Designing a minibinder against dihydrofolate reductase

The target is dihydrofolate reductase from the Bacteroidota/Chlorobiota group.

Target sequence: MKVCLIVAHDPNLVIGHEGGLPWRIKEDLAFFKKTTMGAPIIMGRNVFSDIGGKPLPGRKNIVVSSTLSSQETQTDVYATFEEALHAAKAYAKEQSTDLFLIGGRRIYEEGLTIADRLYITEVLEPYEGDTTFPEYRNEINTVWECTSVTPGDEVIYKVYDRKSSI

Starting binder: MTAEEQLEAFQELARKVARAFAKARSREQRQDLTELLMQVEEAIQRVRERRRRRGGGGDEEEAEQTLDNIREALEELLQQ

Folding the sequences together gives this model.
């Protein structure tokens, strides 16, 4: 079981603009769905709102929020990232799946310190945005090892695994 | 070229290779372009490692040769 982080960002690490994605790339949406299907997913309150305030089908939706409730969201809600992660690990173990951190910025910040794998979609063109992914690219080959590079339409898909201690 | 200029040039080349991949007409062309992209990404990582360490000046000439080689290979593939 791996703790995975999945994100699409542009050349300047932009991941959001005005409560949504700055781009609409169907191939990446299909990749996201295929990659996360059947697994527990962890998101912050703002991402839950951005996807329409309803759980994504076929995946165990877990929301980090101190103000929302499970009744309001029809999801599992935890006040802290650590509680959400513990619950997601239990689900992933029972279902023999990985688990996925799907954003936003705060979830990614906490997730980068503990994730085993990054699924990165690099969006080729720069976009305007008000939200960015934390800088990680200076840690490639020290913290992260690239294990896959696949070109796509308007994107490049990369997979990074966290390196073991040398 | 500085490490920052080399990085920008390789990143631009990666975008060109990926766009060519989207337009490729054959499996062989897509495979060749994927291999070129892997070479570009490896070069990007070497430049980033050099920049992080500060003072990896001997690798500048090798990076510029790699950039020229990949550009030439891409041009050849696009003429097919």
């Amino acid at each position: 079981m791996k703790v995975c982080l999945i994100v699409a960002h542009d050349p300047n690490l932009v991941i959001g603009h005005e409560g949504g994605l700055p781009w609409r790339i169907k191939e990446d949406l299909a990749f996201f769905k295929k990659t996360t299907m059947g697994a527990p997913i962890i998101m912050g309150r703002n991402v839950f709102s951005d996807i329409g305030g309803k759980p994504l089908p076929g995946r165990k939706n877990i929301v980090v929020s101190s103000t929302l409730s499970s009744q309001e969201t029809q999801t599992d809600v935890y006040a802290t990232f650590e509680e959400a992660l513990h619950a997601a690990k239990a689900y992933a173990k029972e279902q023999s799946t990985d688990l996925f951190l799907i954003g936003g910025r705060r979830i990614y910040e906490e997730g980068l310190t503990i994730a085993d794998r990054l699924y990165i979609t690099e969006v080729l063109e720069p976009y305007e945005g008000d939200t960015t992914f934390p800088e990680y690219r200076n840690e490639i080959n020290t913290v992260w090892e690239c294990t896959s590079v696949t070109p796509g339409d308007e994107v490049i898909y990369k997979v990074y695994d966290r390196k073991s201690s040398i | 070229m500085t490490a920052e200029e080399q990085l920008e040039a390789f990143q631009e080349l990666a975008r060109k290779v990926a766009r060519a991949f989207a337009k490729a007409r054959s499996r062989e062309q897509r495979q060749d372009l994927t291999e070129l992209l892997m070479q570009v990404e490896e070069a990007i990582q070497r430049v980033r490692e050099r920049r992080r360490r500060r003072g990896g000046g001997g690798d500048e000439e090798e990076a510029e040769q790699t950039l020229d080689n990949i550009r030439e290979a891409l041009e050849e593939l696009l003429q097919q």

All structures and binding effects here are computed predictions, not measurements.

1. What does R19K/A22R/E41Q/R48L do to the starting binder? Its R19 and E41 form salt bridges with target E125 and K158, A22 grazes target D153, and R48 lies against target R137 despite their shared charge. The modelled interaction gets weaker, so the start remains the working design. The variant cannot be placed reliably on the target. Neutralizing E41 may contribute, since glutamine cannot form a salt bridge.

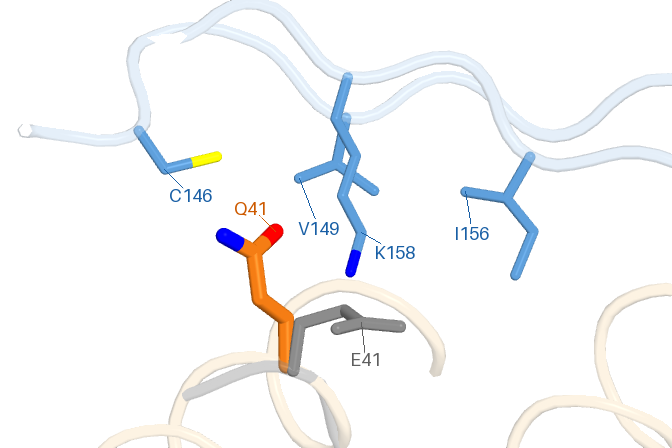
E41Q overlaid on the earlier pose, with the old side chain gray, the new one orange, and target C146, V149, I156 and K158 blue. Here and below, any dashes link polar atoms that lie close in one sampled model; the text follows the consensus of the predictions, so the two can differ.

2. Does M1Q make a difference? The binder's first residue sits in a loop, without lasting target contact. The predicted interaction stays about the same, and the substitution is not kept. Glutamine finds no partner either, which probably explains the indifference.

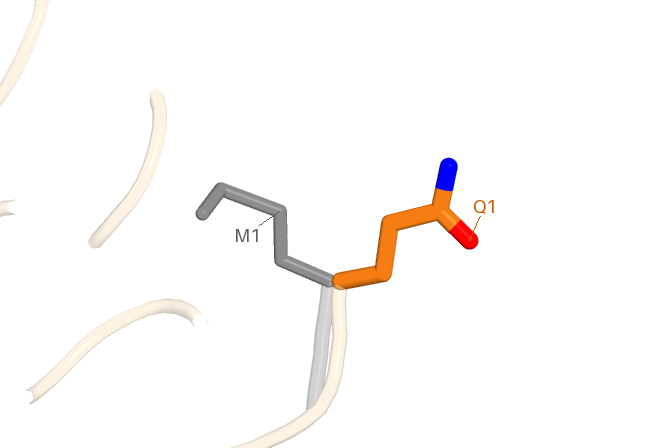
M1Q, with no target residue close enough to draw.

3. How does A18L/F21L/A22E/R52H fare? On the binder's first helix, A18 rests against target L124 and I156, F21 meets target P151, and A22 brushes target D153. On the second, R52 hydrogen-bonds to the backbone of target N138. The modelled interaction weakens, and the variant is dropped. No dependable pose emerges to explain why, although a glutamate near D153 could be repelled.

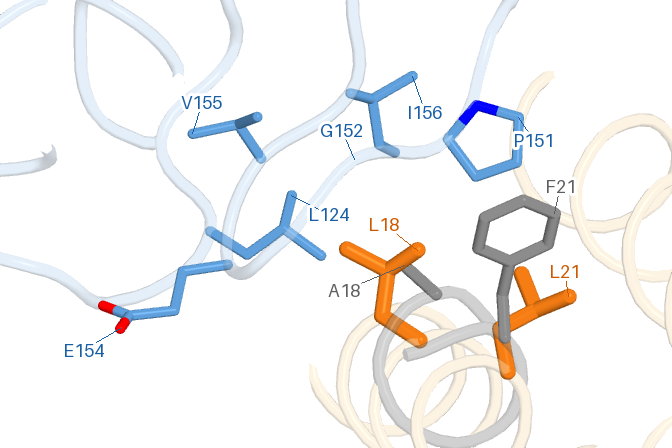
A18L/F21L beside target L124, P151, G152, E154, V155 and I156.

4. What happens with A18V alone? The binder's alanine offers only a methyl group to target L124 and I156. The modelled interaction gets much stronger, and this becomes the working design. V18 keeps both contacts and also reaches target P151, while binder Q45 gains a hydrogen bond to the backbone of target R137. Valine's two extra carbons probably fill space that alanine leaves open on this hydrophobic patch.

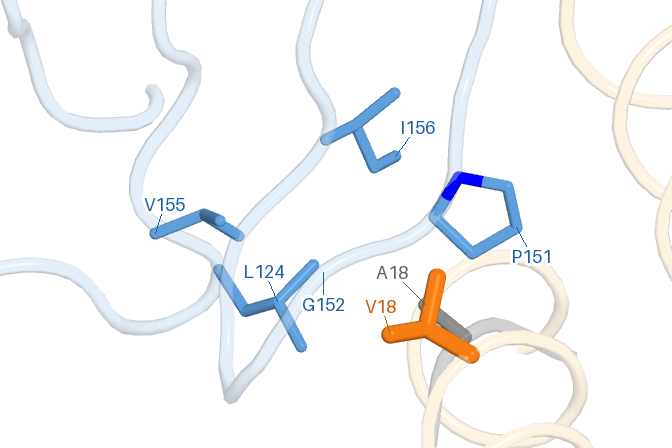
A18V among target L124, P151, G152, V155 and I156.

5. What about V18I/M38F? Binder V18 nestles among target L124, P151 and I156, while M38, on the second helix, only skims target V149. The predicted interaction is far weaker, so V18 and M38 stay. I18 touches the same residues as valine and F38 presses against V149, but binder R19 loses its salt bridge to target E125. Extra bulk may shift the helices, though either substitution could be responsible.

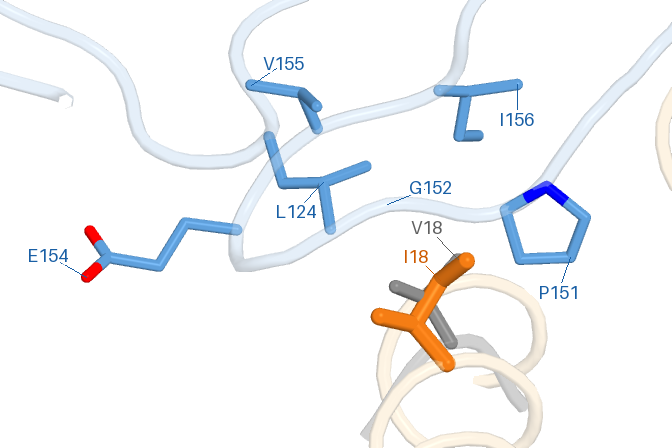
V18I with nearby target residues, including L124, P151 and I156.

6. Where does R15N/R19T/F21H/L37A lead? Binder R15 leans on target L124, R19 pairs with target E125 and E154, F21 touches target P151, and L37 covers target V149, P151 and I156. The modelled interaction weakens sharply, and the working design stands. With no trustworthy pose, the cause is uncertain, but shortening L37 and removing both positive charges plausibly costs hydrophobic packing and charge pairing together.

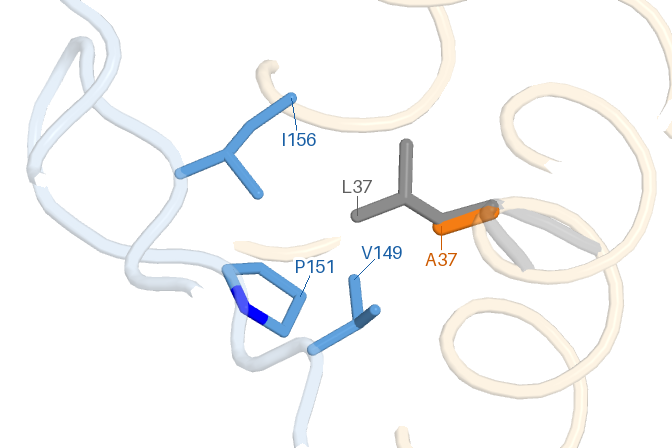
L37A overlaid on the earlier pose, facing target V149, P151 and I156.

7. How does the binder respond to R15F/R19K/L37A/E49A? Its R15 contacts target L124, R19 bridges target E125 and E154, L37 sits on target V149, P151 and I156, and E49 hydrogen-bonds to target N141. The result is a much weaker modelled interaction, and nothing is kept. The binder's placement is unresolved. Sharing L37A with the previous variant makes lost leucine packing a suspect, but both also replace R15 and R19.

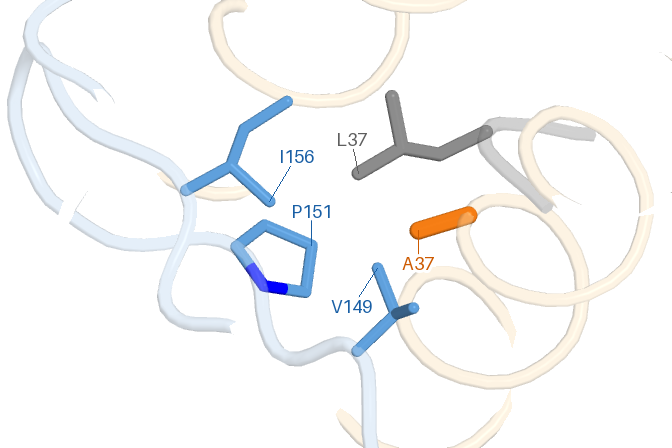
L37A next to target V149, P151 and I156.

8. What comes of V18Y/R19Q/E41F/Q45K? Binder V18 occupies the target's hydrophobic patch, R19 and E41 supply salt bridges, and Q45 touches target I140 and hydrogen-bonds to the backbone of target R137. The predicted interaction gets far weaker, and the variant is discarded. No convincing arrangement is found. Tyrosine may be too large for valine's space, and neither glutamine nor phenylalanine can maintain a charge pair.

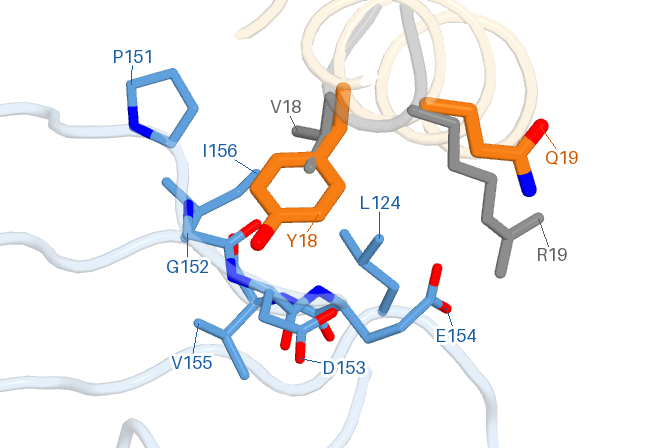
V18Y/R19Q overlaid on the earlier pose, near target L124, P151, E154 and I156.

9. Does R19A/R48K change things? Binder R19 pairs with target E125 and E154, while R48 lies beside the likewise positive target R137. The modelled interaction is about as strong as before, and the working design is retained. The binder adopts a different pose, however: A19 has no regular partner, and K48 forms a salt bridge with target E125 and a hydrogen bond to the backbone of target L124. These contacts may offset the loss of R19.

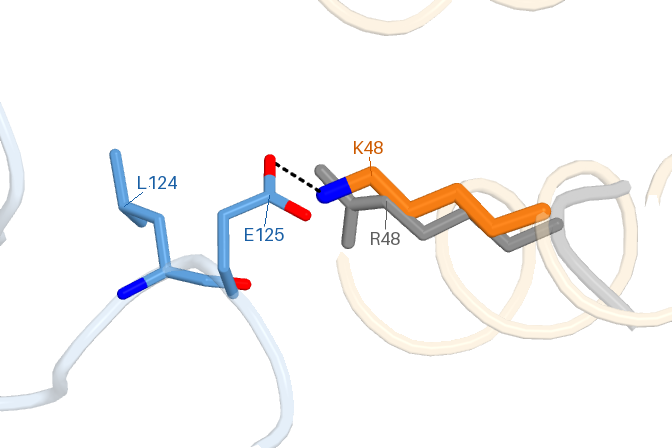
R48K with target L124 and E125, the old binder overlaid on the new pose.

10. What is the effect of F21S/T34L/M38W/Q45K? Binder F21 and T34 both rest on target P151, M38 grazes target V149, and Q45 contacts target R137 and I140. The modelled interaction becomes much weaker, so these substitutions are left behind. The pose is too uncertain to read. Serine may leave P151 uncovered, while leucine and tryptophan could crowd the neighboring surface.

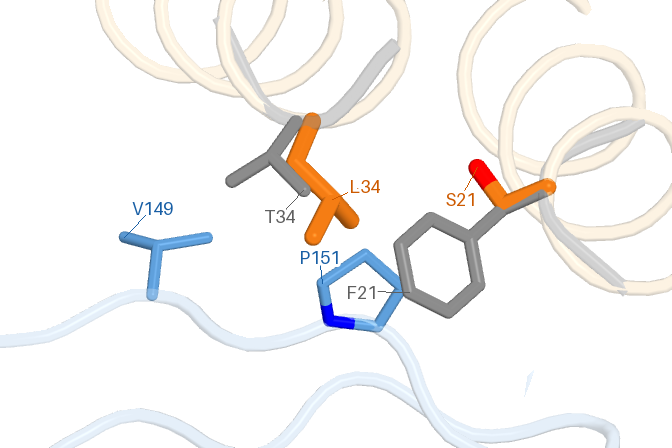
T34L/F21S overlaid on the earlier pose, beside target V149 and P151.

11. How does A3H/F21H compare? Binder A3 has no persistent target contact, and the F21 ring lies against target P151. The modelled interaction gets stronger, and both substitutions enter the working design. H3 still has no partner, while H21 keeps the proline contact. A smaller, more polar ring may suit that spot, but the contacts do not explain the gain, and neither substitution is tested alone.

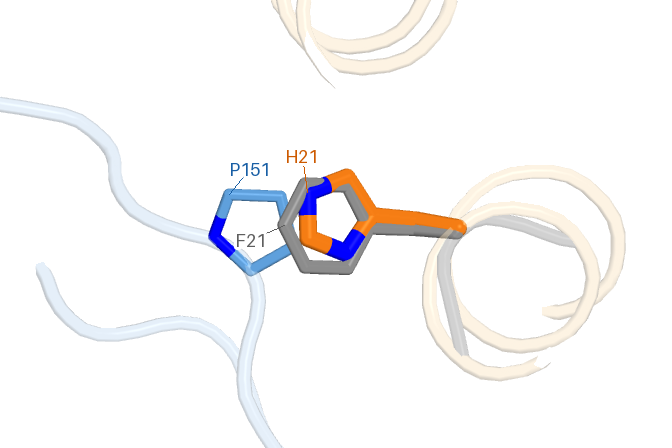
F21H against target P151.

12. What does A22K/M38Q/I44K/Q45N do? Binder A22 and I44 lack stable contacts, M38 skims target V149, and Q45 meets target I140 and the backbone of target R137. The predicted interaction strengthens, and all four are carried forward. K22 forms a salt bridge with target D153, Q38 settles against V149, and N45 keeps only the I140 contact, while K44 sits near the like-charged target K158. Elsewhere, binder Q11 gains a hydrogen bond to the backbone of target L124, R15 a salt bridge to target E125, and R51 a hydrogen bond to target N138, while E49 loses its bond to target N141. The added charge pairs plausibly outweigh the costs, though no single substitution can take the credit.

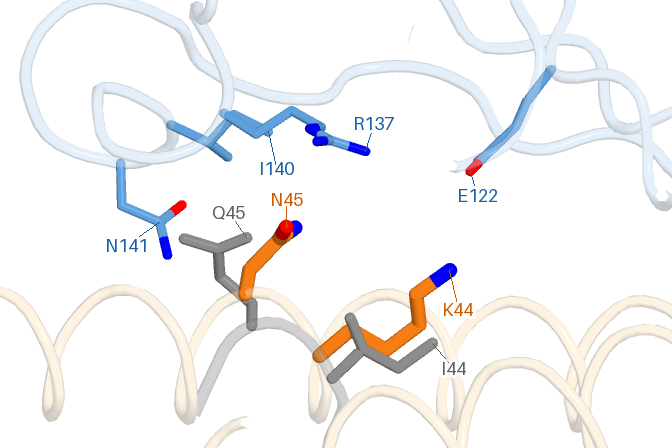
Q45N/I44K with target E122, R137, I140 and N141.

13. What follows from R48W? The binder's arginine lies against target R137, putting two positive charges close together. The modelled interaction hardly changes, so R48 stays. W48 spreads across target E135, R137 and N138. Binder Q38 gains a hydrogen bond to the backbone of target V149 and E49 regains its bond to target N141, but R51 loses its bond to target N138. The gains and losses may roughly cancel.

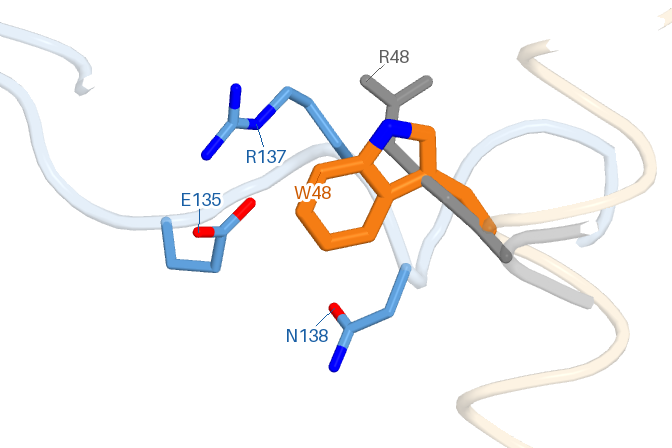
R48W alongside target E135, R137 and N138.

14. Does E4D matter? This glutamate, early in the binder's first helix, makes no sustained target contact. The predicted interaction holds level, and E4 is retained. Aspartate keeps the charge and also stays off the target, probably explaining the result. Binder R15 adds packing against target E125 and E49 hydrogen-bonds to target N141, without evident benefit.

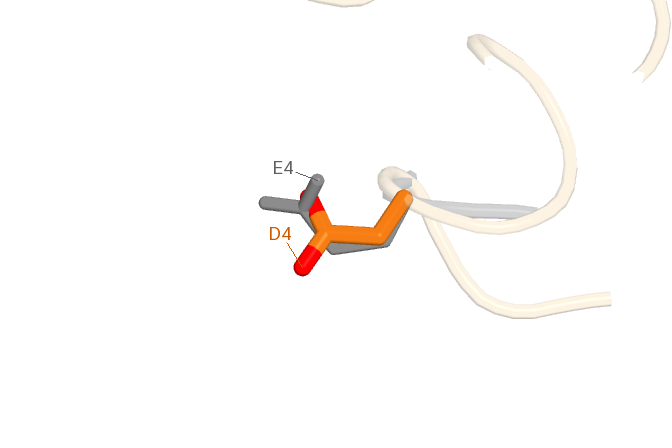
E4D, with no target residue near enough to show.

15. How does R46N/R48W turn out? Binder R46 has no regular partner, while R48 contacts target R137. The modelled interaction is essentially unchanged, and neither substitution is adopted. W48 again covers target E135, R137 and N138, with the same exchange of hydrogen bonds as R48W alone. N46 only brushes target N141 and appears to add little.

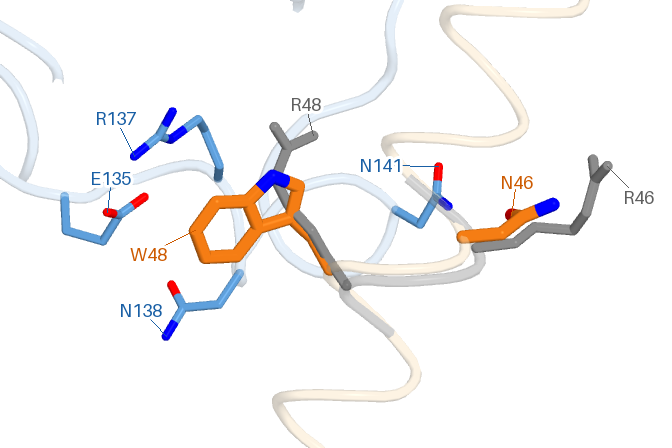
R48W/R46N near target E135, R137, N138 and N141.

16. What happens with Q11K/V18Y/R19Q/E41Y? Binder Q11 hydrogen-bonds to the backbone of target L124, V18 fills the hydrophobic patch, and R19 pairs with target E125 and E154. Binder E41 touches target V149 and bridges to target K158, close to the acidic target E122. The modelled interaction gets far weaker, leaving the working design in place. No reliable pose results. As in variant 8, crowding at position 18 and lost salt bridges are plausible causes.

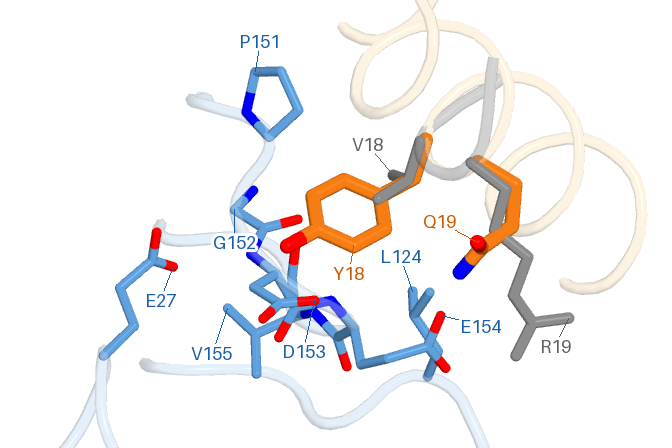
V18Y/R19Q overlaid on the earlier pose, with target residues including L124, P151, D153 and E154.

17. What about R19Y/R48L/R51Y/R52L? Binder R19 bridges target E125 and E154, R48 rests on target R137, R51 hydrogen-bonds to target N138, and R52 leans on that same asparagine. The predicted interaction weakens, so the arginines stay. Neither tyrosine holds a contact, while L48 touches target R137 and L52 meets target E135, R137 and N138. Binder R15 and E41 add packing against target E125 and I156, respectively. The extra packing apparently cannot replace the lost polar contacts.

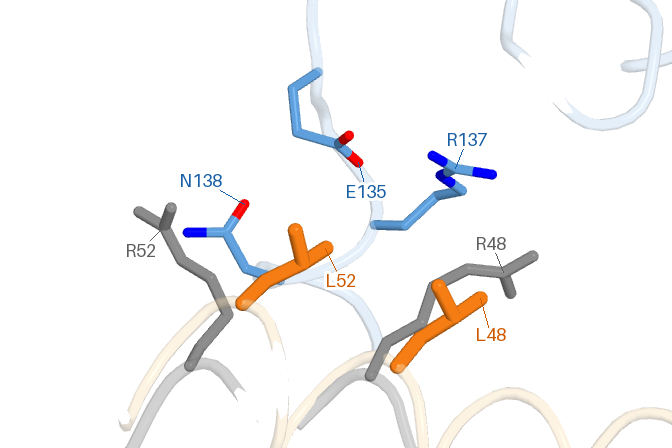
R52L/R48L with target E135, R137 and N138, the old binder overlaid on the new pose.

18. How does R19E/E41R/R48H/R52A fare? Binder R19 pairs with target E125 and E154, E41 pairs with target K158, and R48 and R52 lie against target R137 and N138. The modelled interaction is much weaker, and the variant is set aside. Its placement is uncertain, but the two charge reversals would probably turn attraction into repulsion in the earlier pose.

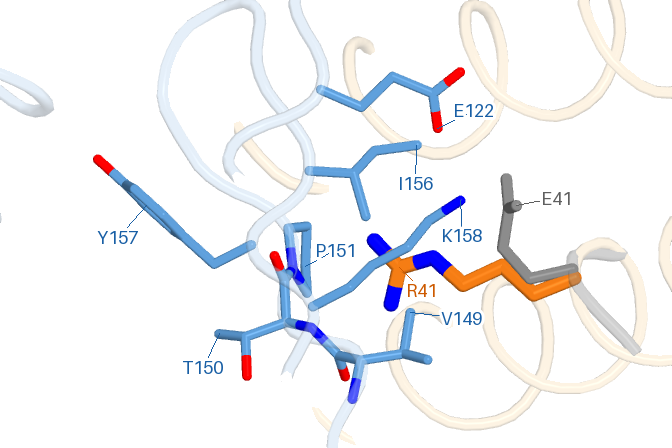
E41R overlaid on the earlier pose, near target residues including E122, V149, I156 and K158.

The best design is variant 12, which carries A3H/A18V/F21H/A22K/M38Q/I44K/Q45N and has a far stronger predicted interaction than the start.

Final binder: MTHEEQLEAFQELARKVVRAHKKARSREQRQDLTELLQQVEEAKNRVRERRRRRGGGGDEEEAEQTLDNIREALEELLQQ

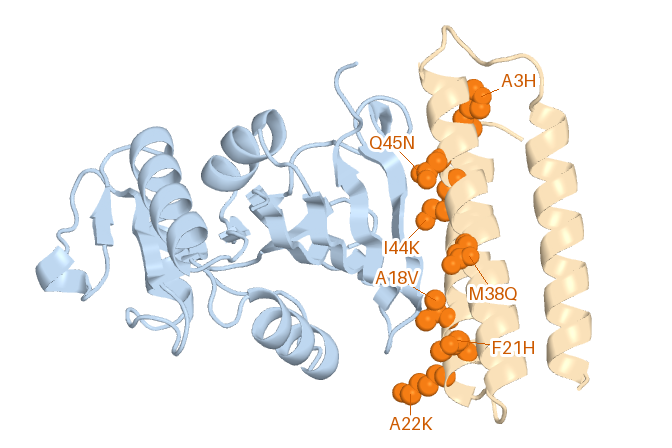
The whole final complex, with the target pale blue, the binder pale orange, and side chains that differ from the start as orange spheres.

The predictions favor a binder that fits closely over the target's hydrophobic L124, V149, P151 and I156. The clearest preference is valine at binder position 18: it does far better than alanine, and every variant with something larger there does worse, though always alongside other substitutions. Binder L37, T34, Q38 and a ring at position 21, histidine in the best design, complete this surface.

Around it, the predictions favor complementary charges: positive side chains at binder positions 15, 19 and 22 facing target E125, E154 and D153, and glutamate at 41 facing target K158. Binder Q11 and R51 add hydrogen bonds, while N45 and R52 rest against target I140 and N138. These preferences come from grouped substitutions and are less certain individually.

The changes to avoid, by these predictions, are added bulk at binder position 18, shortening L37, and removing or reversing the charges that form salt bridges. Substitutions at binder positions 1 and 4 make little difference, and even the broader contact of tryptophan at 48 brings no predicted gain.